# Substitutions in a minibinder for vanillate O-demethylase

The starting design is a 79-residue minibinder that lays two helices against the oxygenase subunit of vanillate O-demethylase from Enterobacteriaceae.

Target sequence: MKREPTPPAHCTFEPEDWLRLAKCWHPVARACDVGPAPVKATLLDEQLVIYRINDQVVVARDVCPHRGVPLTLGFHDEHGIICPYHGLRFGEDGRCNRIPSSPDQPVPAKLKLINYAVEERFGLIWTCLAFDPDNPVPLPHHAALG

Starting design: MNEKKIEIIIKLYFKTISEELPPLLKKRSISSNQRLAKKYYKEIIRFFRRNFPGVSDPFISGSFLFYLNEGKIKIEIII

Predicted complex (target, then binder):
Amino acid sequence: MKREPTPPAHCTFEPEDWLRLAKCWHPVARACDVGPAPVKATLLDEQLVIYRINDQVVVARDVCPHRGVPLTLGFHDEHGIICPYHGLRFGEDGRCNRIPSSPDQPVPAKLKLINYAVEERFGLIWTCLAFDPDNPVPLPHHAALG
Amino acid sequence: MNEKKIEIIIKLYFKTISEELPPLLKKRSISSNQRLAKKYYKEIIRFFRRNFPGVSDPFISGSFLFYLNEGKIKIEIII
Repeated sequence: MKREPTPPAHCTFEPEDWLRLAKCWHPVARACDVGPAPVKATLLDEQLVIYRINDQVVVARDVCPHRGVPLTLGFHDEHGIICPYHGLRFGEDGRCNRIPSSPDQPVPAKLKLINYAVEERFGLIWTCLAFDPDNPVPLPHHAALG
Repeated sequence: MNEKKIEIIIKLYFKTISEELPPLLKKRSISSNQRLAKKYYKEIIRFFRRNFPGVSDPFISGSFLFYLNEGKIKIEIII
């Protein structure tokens, strides 16, 4: 999903600086630390949650869209990351896929996380907050590193 | 991952960053550019210190300054 990138609330970077840096890939976690539980990171004043579903790493804004609870306080299973407050579960695309109080009802489309571009390379998790697939800044690469 | 490999990754990372900053930074005062560089550097040093404590701060600072200078951004990093 693509949207116009904006700095977080109370960001301490000037907007032009934030946007320029946000277009780059930045390391936010060691890959080996992402597995048992969600991992918290901060990048360019943005609060991030990092988690793994079936070997897929996801980086998202660390805010549940329901009540604003940080998702790093929750947990994840093979179907998504689960907010600890009301148990909403969000899949790898960021869309809510289960509401425990009404598990058989349609899930509102507005219950969606903001996901960021992610790559796993060199044993690190890299993210790009303002990824532009039409004009991407390259992820660091070196043949000797694999 | 050994420290030598991480050092190479740090250099490649800063090379990429140094290519993106100059167009923006040329529009502003040296003091504004130094404030941005210090803020960004502190964020990155915090990440590498936490995750790879064997990589020295002088190495990280030196790599950052080297690549900024290659991008024609002449600033002093004071940790």

Binder helix 1 runs from target Leu145 and Phe122, past Trp126 and His26, to Cys24 and Arg20. In the following loop, binder Arg28 forms a salt bridge with target Asp17. Helix 2 returns across target Phe13, Leu21 and Leu43 toward the strand bearing Pro27 and Arg30.

All structures and outcomes here are computed, with a prediction standing in for an assay. Each variant is compared with the working design, the best sequence up to that point.

## 1. Y13W and L21W

With Y13W and L21W, predicted affinity decreases. Binder Tyr13 hydrogen-bonds to target His26 and touches Trp126; tryptophan gives up both interactions and bonds to the backbone of target Trp25. Binder position 21 still meets target Leu21. Either larger ring could be responsible.

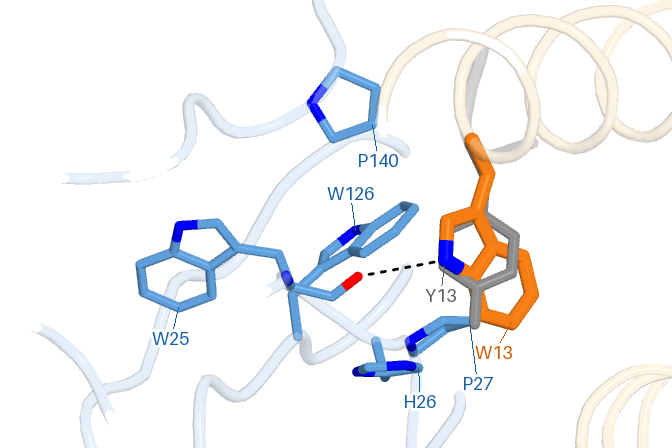
Y13W, with the old side chain gray, the new one orange, and target residues including Trp25, His26 and Trp126 blue. Each close-up shows one of several predicted models, with close polar atoms joined by dashes; the text goes by what most predictions agree on, which may be fewer bonds.

## 2. T16W

T16W gives what is expected to be a poorer binder. Binder Thr16, on helix 1, only grazes the target loop from Val137 to Pro140. Tryptophan lies against target Cys24, Trp25, Val137 and Pro140 and hydrogen-bonds to the Pro138 backbone. These added contacts do not explain the loss.

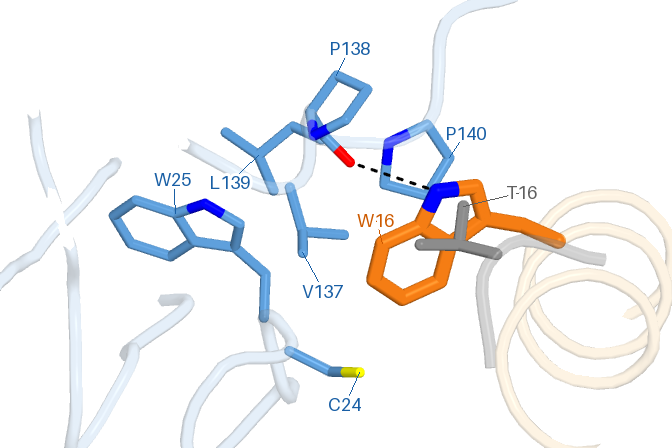
T16W beside target Cys24, Trp25 and the Val137 to Pro140 segment.

## 3. I9H and R28M

Relative to the working design, I9H with R28M makes the modelled interaction far weaker. The binder can no longer be placed reliably. Its Ile9 had rested on target Phe122 and Trp126, and its Arg28 had paired with target Asp17. Added polarity at an aromatic patch and loss of a salt bridge are both plausible causes.

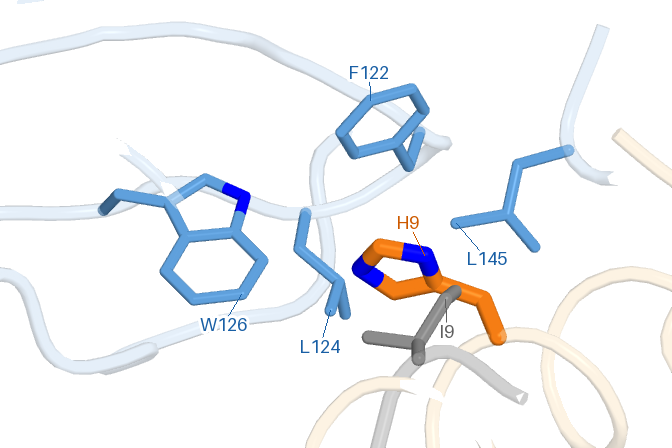
I9H near target Phe122, Leu124, Trp126 and Leu145.

## 4. L12F and Y40S

After L12F and Y40S, affinity is expected to fall sharply. Binder Phe12 keeps leucine's contact with target His142. On helix 2, binder Tyr40 lies against target Leu21 and His26, whereas serine scarcely reaches Leu21. Lost packing is a reasonable suspect, although the substitutions are not separated.

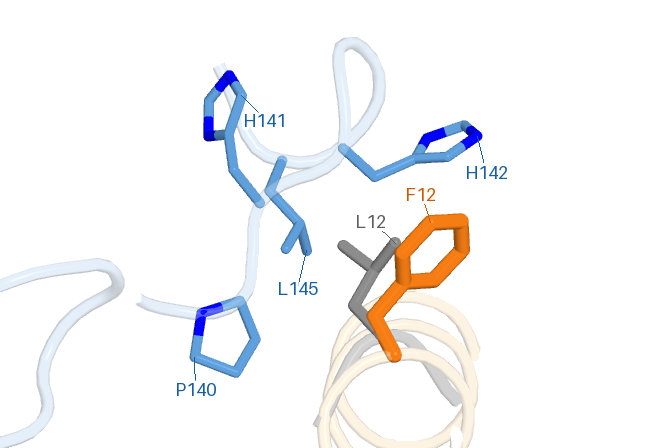
L12F beside target Pro140, His141, His142 and Leu145.

## 5. Y40E

Y40E yields a much poorer predicted binder. No dependable arrangement of the complex emerges, so new contacts cannot be read. The substitution removes a ring and introduces a carboxylate where the binder had met target Leu21, a nonpolar neighbor that probably suits the charge badly.

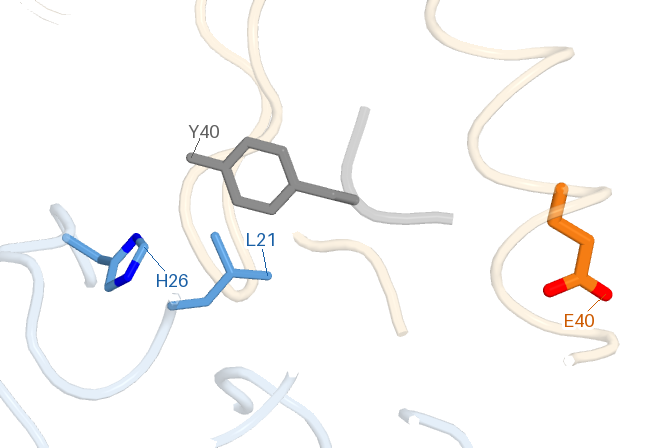
Y40E near target Leu21 and His26, with the variant superimposed on the earlier pose.

## 6. E20K and E43D

Compared with the working design, E20K and E43D weaken the computed interaction. Binder Lys20 retains contact with target Cys24 and Val137 despite the reversed charge. Binder Glu43 touches target Leu43 and hydrogen-bonds to the Leu44 backbone, while aspartate holds no lasting contact. Its shorter reach may contribute to the loss.

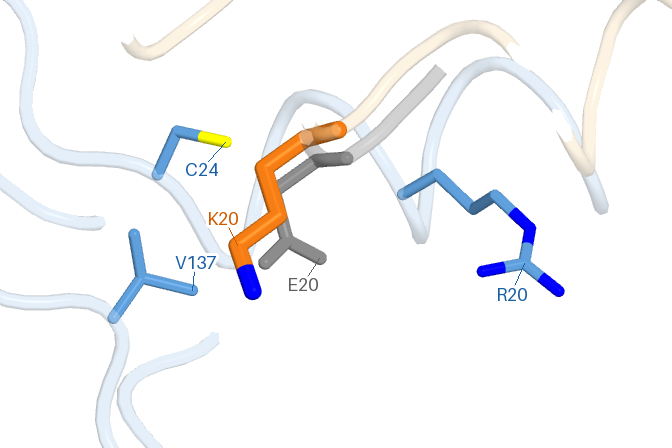
E20K among target Arg20, Cys24 and Val137.

## 7. L24M and E43R

With L24M and E43R, predicted affinity stays about level, and neither is kept. Binder Met24 retains target Glu16 and Arg20 but loses Asp17. Binder Arg43 leaves target Leu43 and Leu44 for a hydrogen bond to Thr12, packing against Phe13 and a salt bridge with Asp45. Gains and losses may cancel.

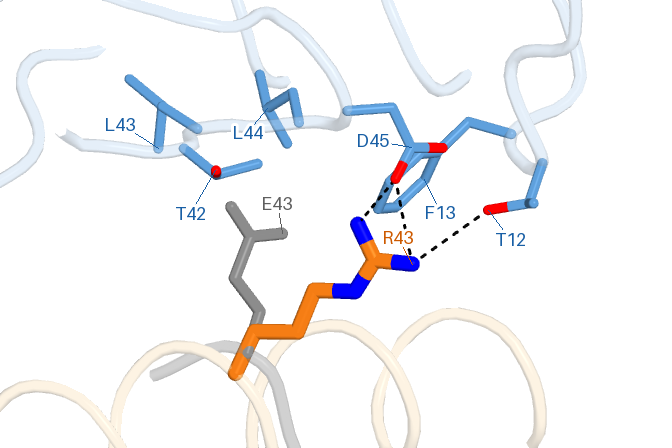
E43R with target Thr12, Phe13, Leu43, Leu44 and Asp45.

## 8. Y13N and K39I

Y13N with K39I is predicted to bind less well than the working design. Binder Asn13 loses tyrosine's hold on target His26, Pro27 and Trp126. Binder Ile39 touches target Phe13 and Leu21 but cannot reproduce lysine's hydrogen bonds to Thr12. The binder also shifts, taking its Ile9 off target Phe122 and Trp126, so the cause may be distributed.

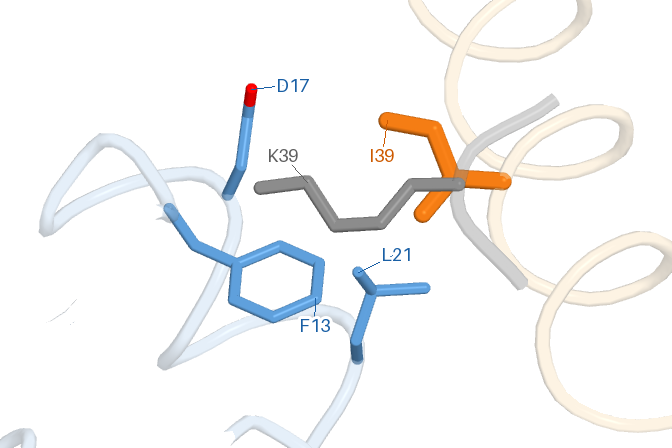
K39I near target Phe13, Asp17 and Leu21, with the old binder superimposed on the new pose.

## 9. L36F and F52W

Against the working design, L36F and F52W make the predicted interaction weaker. Binder Phe36 keeps target Phe13 and Asp17 and adds Leu21. Binder Trp52, in the loop after helix 2, meets target Arg30 and Leu124 as phenylalanine did. The contacts offer no clear explanation.

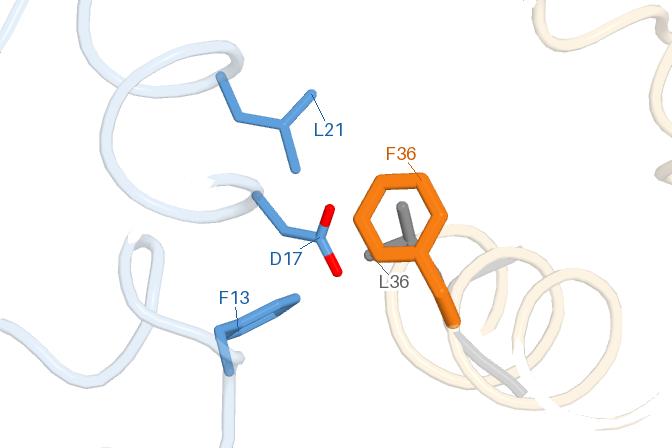
L36F beside target Phe13, Asp17 and Leu21.

## 10. Y40Q

With Y40Q, affinity is expected to decrease. Glutamine only brushes target Leu21 and His26, where tyrosine had packed. Nearby, binder Lys39 loses its packing against target Thr12, and binder Glu43 its bond to the target Leu44 backbone. Since glutamine is neutral, the result suggests that losing the ring is costly even without added charge.

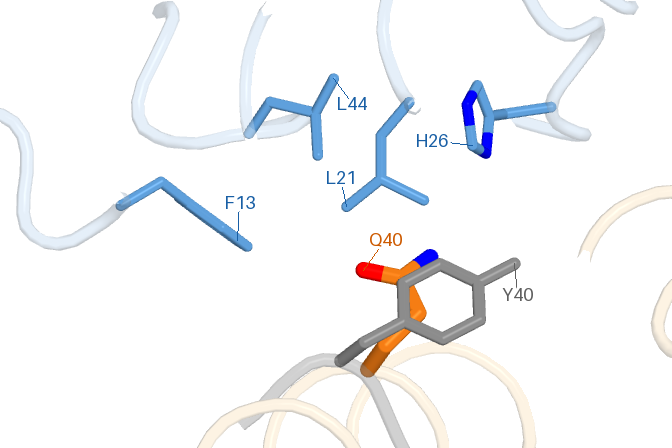
Y40Q among target Phe13, Leu21, His26 and Leu44.

## 11. E20T and E43M

E20T and E43M give a better predicted binder, which becomes the working design. Binder Thr20 keeps target Cys24 and exchanges Val137 for Arg20. Binder Met43 gives up glutamate's hydrogen bond and lies against both target Leu43 and Leu44. Binder Ile44 also gains target Pro27, while binder Tyr40 loses target His26.

A flexible, nonpolar methionine plausibly suits the two leucines, but the gain belongs to the pair of substitutions, since neither is tested alone.

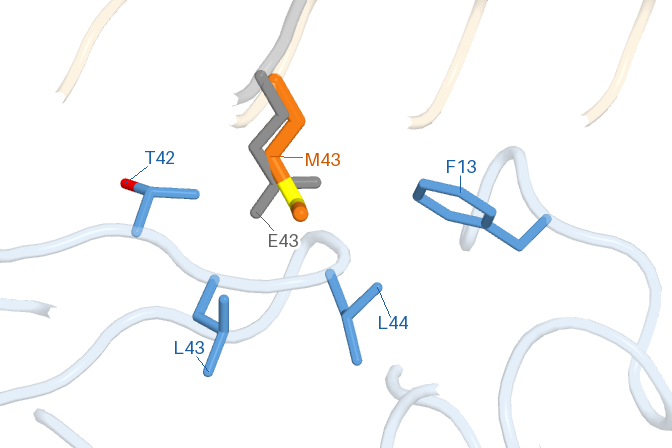
E43M with target Phe13, Thr42, Leu43 and Leu44.

## 12. L36N

Relative to the new working design, L36N weakens the modelled interaction. Binder Leu36, on helix 2, rests against target Phe13 and Asp17, whereas asparagine merely skims Glu14 and Asp17. Binder Met43 and Ile44 also lose target Leu43 and Pro27, respectively. A smaller, polar side chain may seat this helix less well.

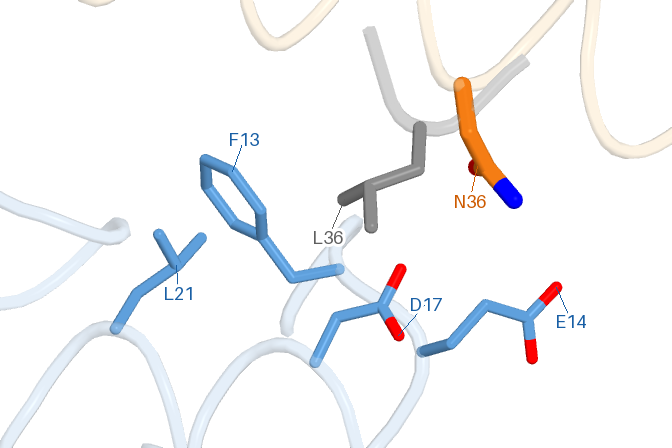
L36N near target Phe13, Glu14, Asp17 and Leu21.

## 13. P23E

Following P23E, computed affinity drops. Proline and glutamate alike make only glancing contact with target Arg20 from helix 1, and no salt bridge forms. Elsewhere, binder Phe48 replaces Ile44 against target Pro27. These small differences leave the outcome unexplained.

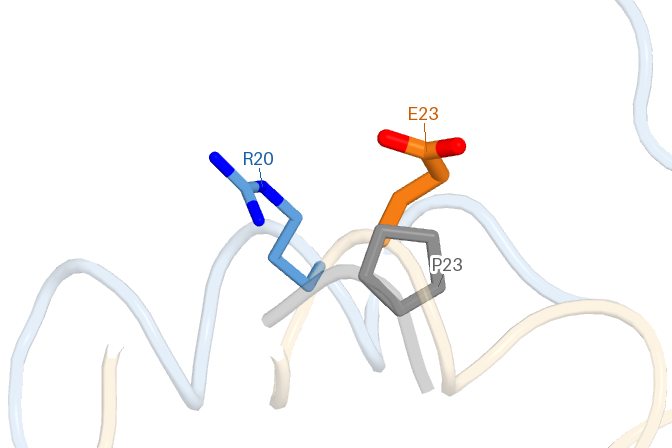
P23E near target Arg20.

## 14. Y40H

Y40H is expected to make a better binder and joins E20T and E43M in the working design. Histidine preserves tyrosine's contact with target Leu21. Binder Thr16, Thr20 and Leu21 gain target Pro140, Val137 and Arg20, respectively, while some contacts lapse, including binder Leu36 with target Phe13.

Taken with the serine, glutamate and glutamine variants, this suggests that position 40 benefits from a flat ring, and that a smaller one lets the helices settle more favorably.

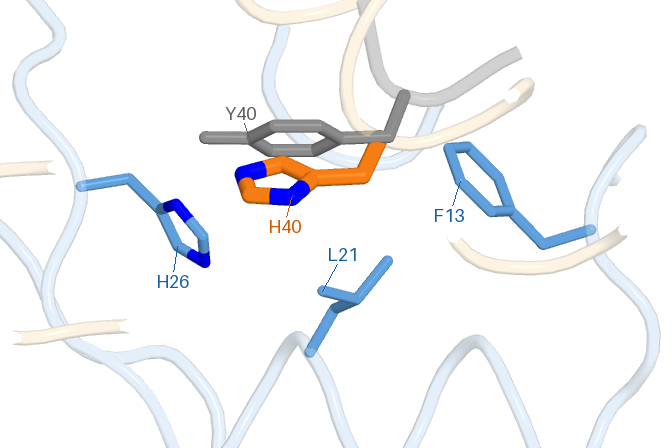
Y40H beside target Phe13, Leu21 and His26.

## 15. T16W

On the updated working design, T16W makes the predicted interaction weaker. Binder Thr16 now touches target Pro140; tryptophan adds Cys24, Trp25, Val137, Leu139 and a hydrogen bond to the Pro138 backbone. Binder Thr20 and Leu21, however, lose target Cys24. Crowding is possible, although variant 2 fares worse without those losses.

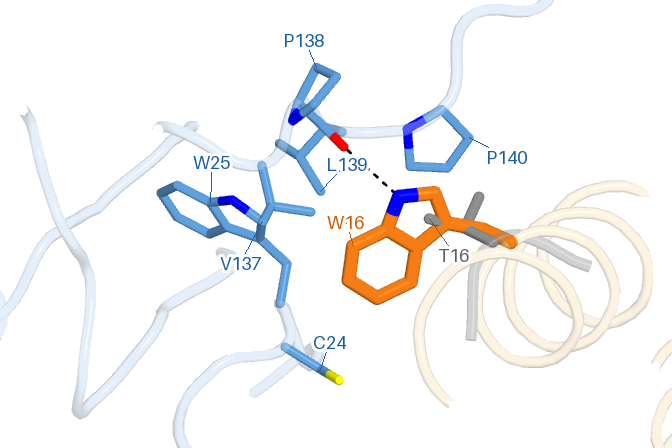
T16W with target Cys24, Trp25, Pro138 and Pro140.

## 16. K5R

With K5R, affinity is predicted to decline. Early in helix 1, arginine keeps lysine's contact with target Leu145 and adds a hydrogen bond to its backbone. Farther away, binder Arg35 loses target Glu14 and its salt bridge with Asp17, and binder Leu24 loses target Lys23. The distant losses may outweigh the local gain.

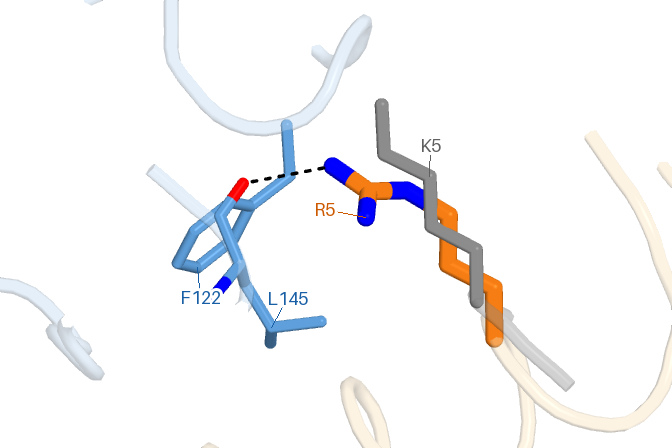
K5R near target Phe122 and Leu145.

## 17. K5R and T16W

K5R and T16W together yield a far poorer predicted binder. Binder Trp16 again spreads over the target loop around Pro138, but binder Arg5 now hardly reaches target Leu145. Binder Thr20 and Leu21 lose target Cys24, and binder Met43 loses target Phe13. Each substitution is unfavorable alone, and their costs appear to accumulate.

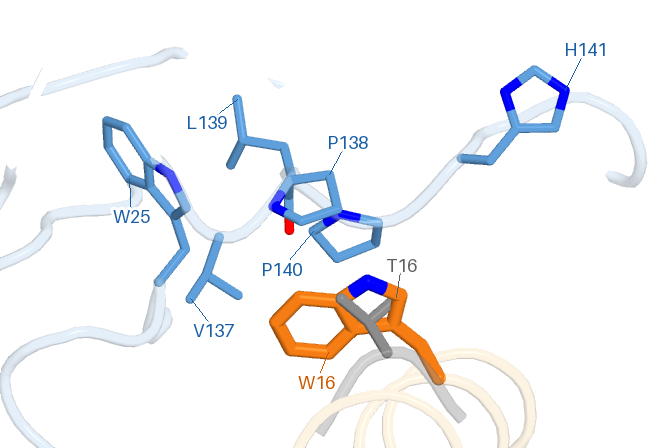
T16W beside target Trp25 and the Val137 to His141 segment.

## 18. Y13F and I44R

Relative to the working design, Y13F and I44R weaken the computed interaction. Binder Phe13 keeps the ring's packing but, lacking a hydroxyl, loses the hydrogen bond to target His26, which now bonds to binder His40. Where binder Ile44 touched target Pro27, arginine bonds to that residue's backbone and meets His26 and Leu43. Either the missing hydroxyl or a charge in largely nonpolar surroundings could be costly.

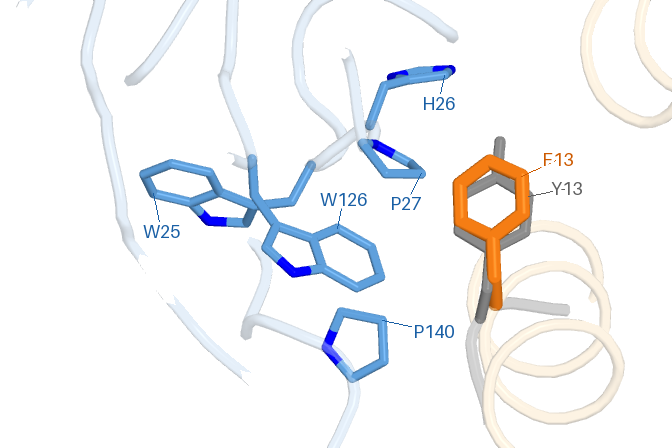
Y13F among target Trp25, His26, Pro27 and Trp126.

## 19. T16W and R28K

With T16W and R28K, predicted affinity falls steeply. Binder Trp16 again bonds to the target Pro138 backbone, while binder Thr20 loses target Cys24. Binder Lys28 preserves the salt bridges with target Glu16 and Asp17, but loses arginine's packing against Arg20 while staying near its like charge. The drop exceeds that for T16W alone, suggesting that lysine adds a cost in this setting.

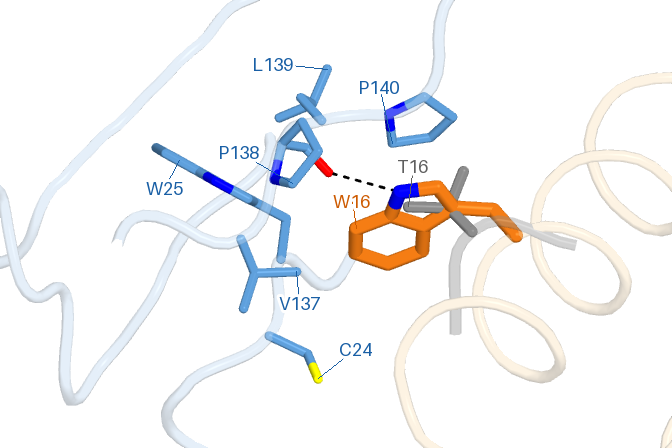
T16W near target Cys24, Trp25, Val137, Pro138 and Pro140.

## The final design and what the target favors

The best design is variant 14, carrying E20T, Y40H and E43M. Its interface is modelled with confidence, and it is predicted to bind far better than the starting design.

Final design: MNEKKIEIIIKLYFKTISETLPPLLKKRSISSNQRLAKKHYKMIIRFFRRNFPGVSDPFISGSFLFYLNEGKIKIEIII

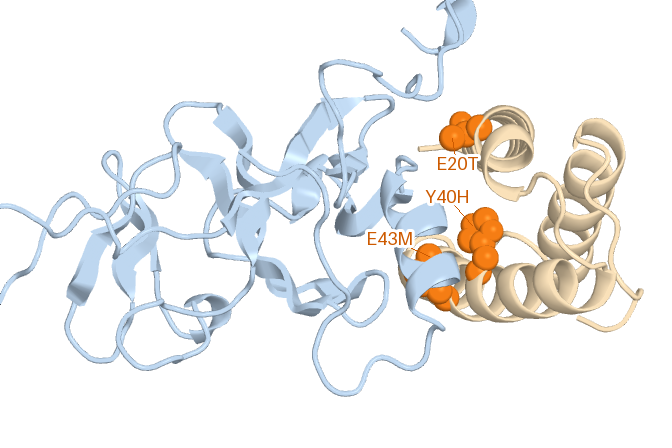
The final complex, with the target pale blue, the binder pale orange, and the side chains from E20T, Y40H and E43M as orange spheres.

Along binder helix 1, the predictions favor keeping nonpolar Ile9 against target Phe122 and Trp126, and Tyr13, with both ring and hydroxyl, at target His26. Binder Arg28 and Arg35 complement the target's acidic Glu16 and Asp17, and binder Lys39 supplies a hydrogen bond to target Thr12. Support for these choices comes from contacts and paired substitutions, so their individual worth is uncertain.

On helix 2, single substitutions favor a compact histidine ring at position 40, against target Leu21, and leucine over asparagine at position 36. Methionine at binder position 43, facing target Phe13, Leu43 and Leu44, is favored together with threonine at binder position 20.

In the binder, the predictions argue against tryptophan at 16, glutamate or glutamine at 40, arginine at 5 and glutamate at 23. Extra bulk or an additional hydrogen bond often brings no predicted benefit; the favored side chains are those that fit while leaving both helices seated on the target.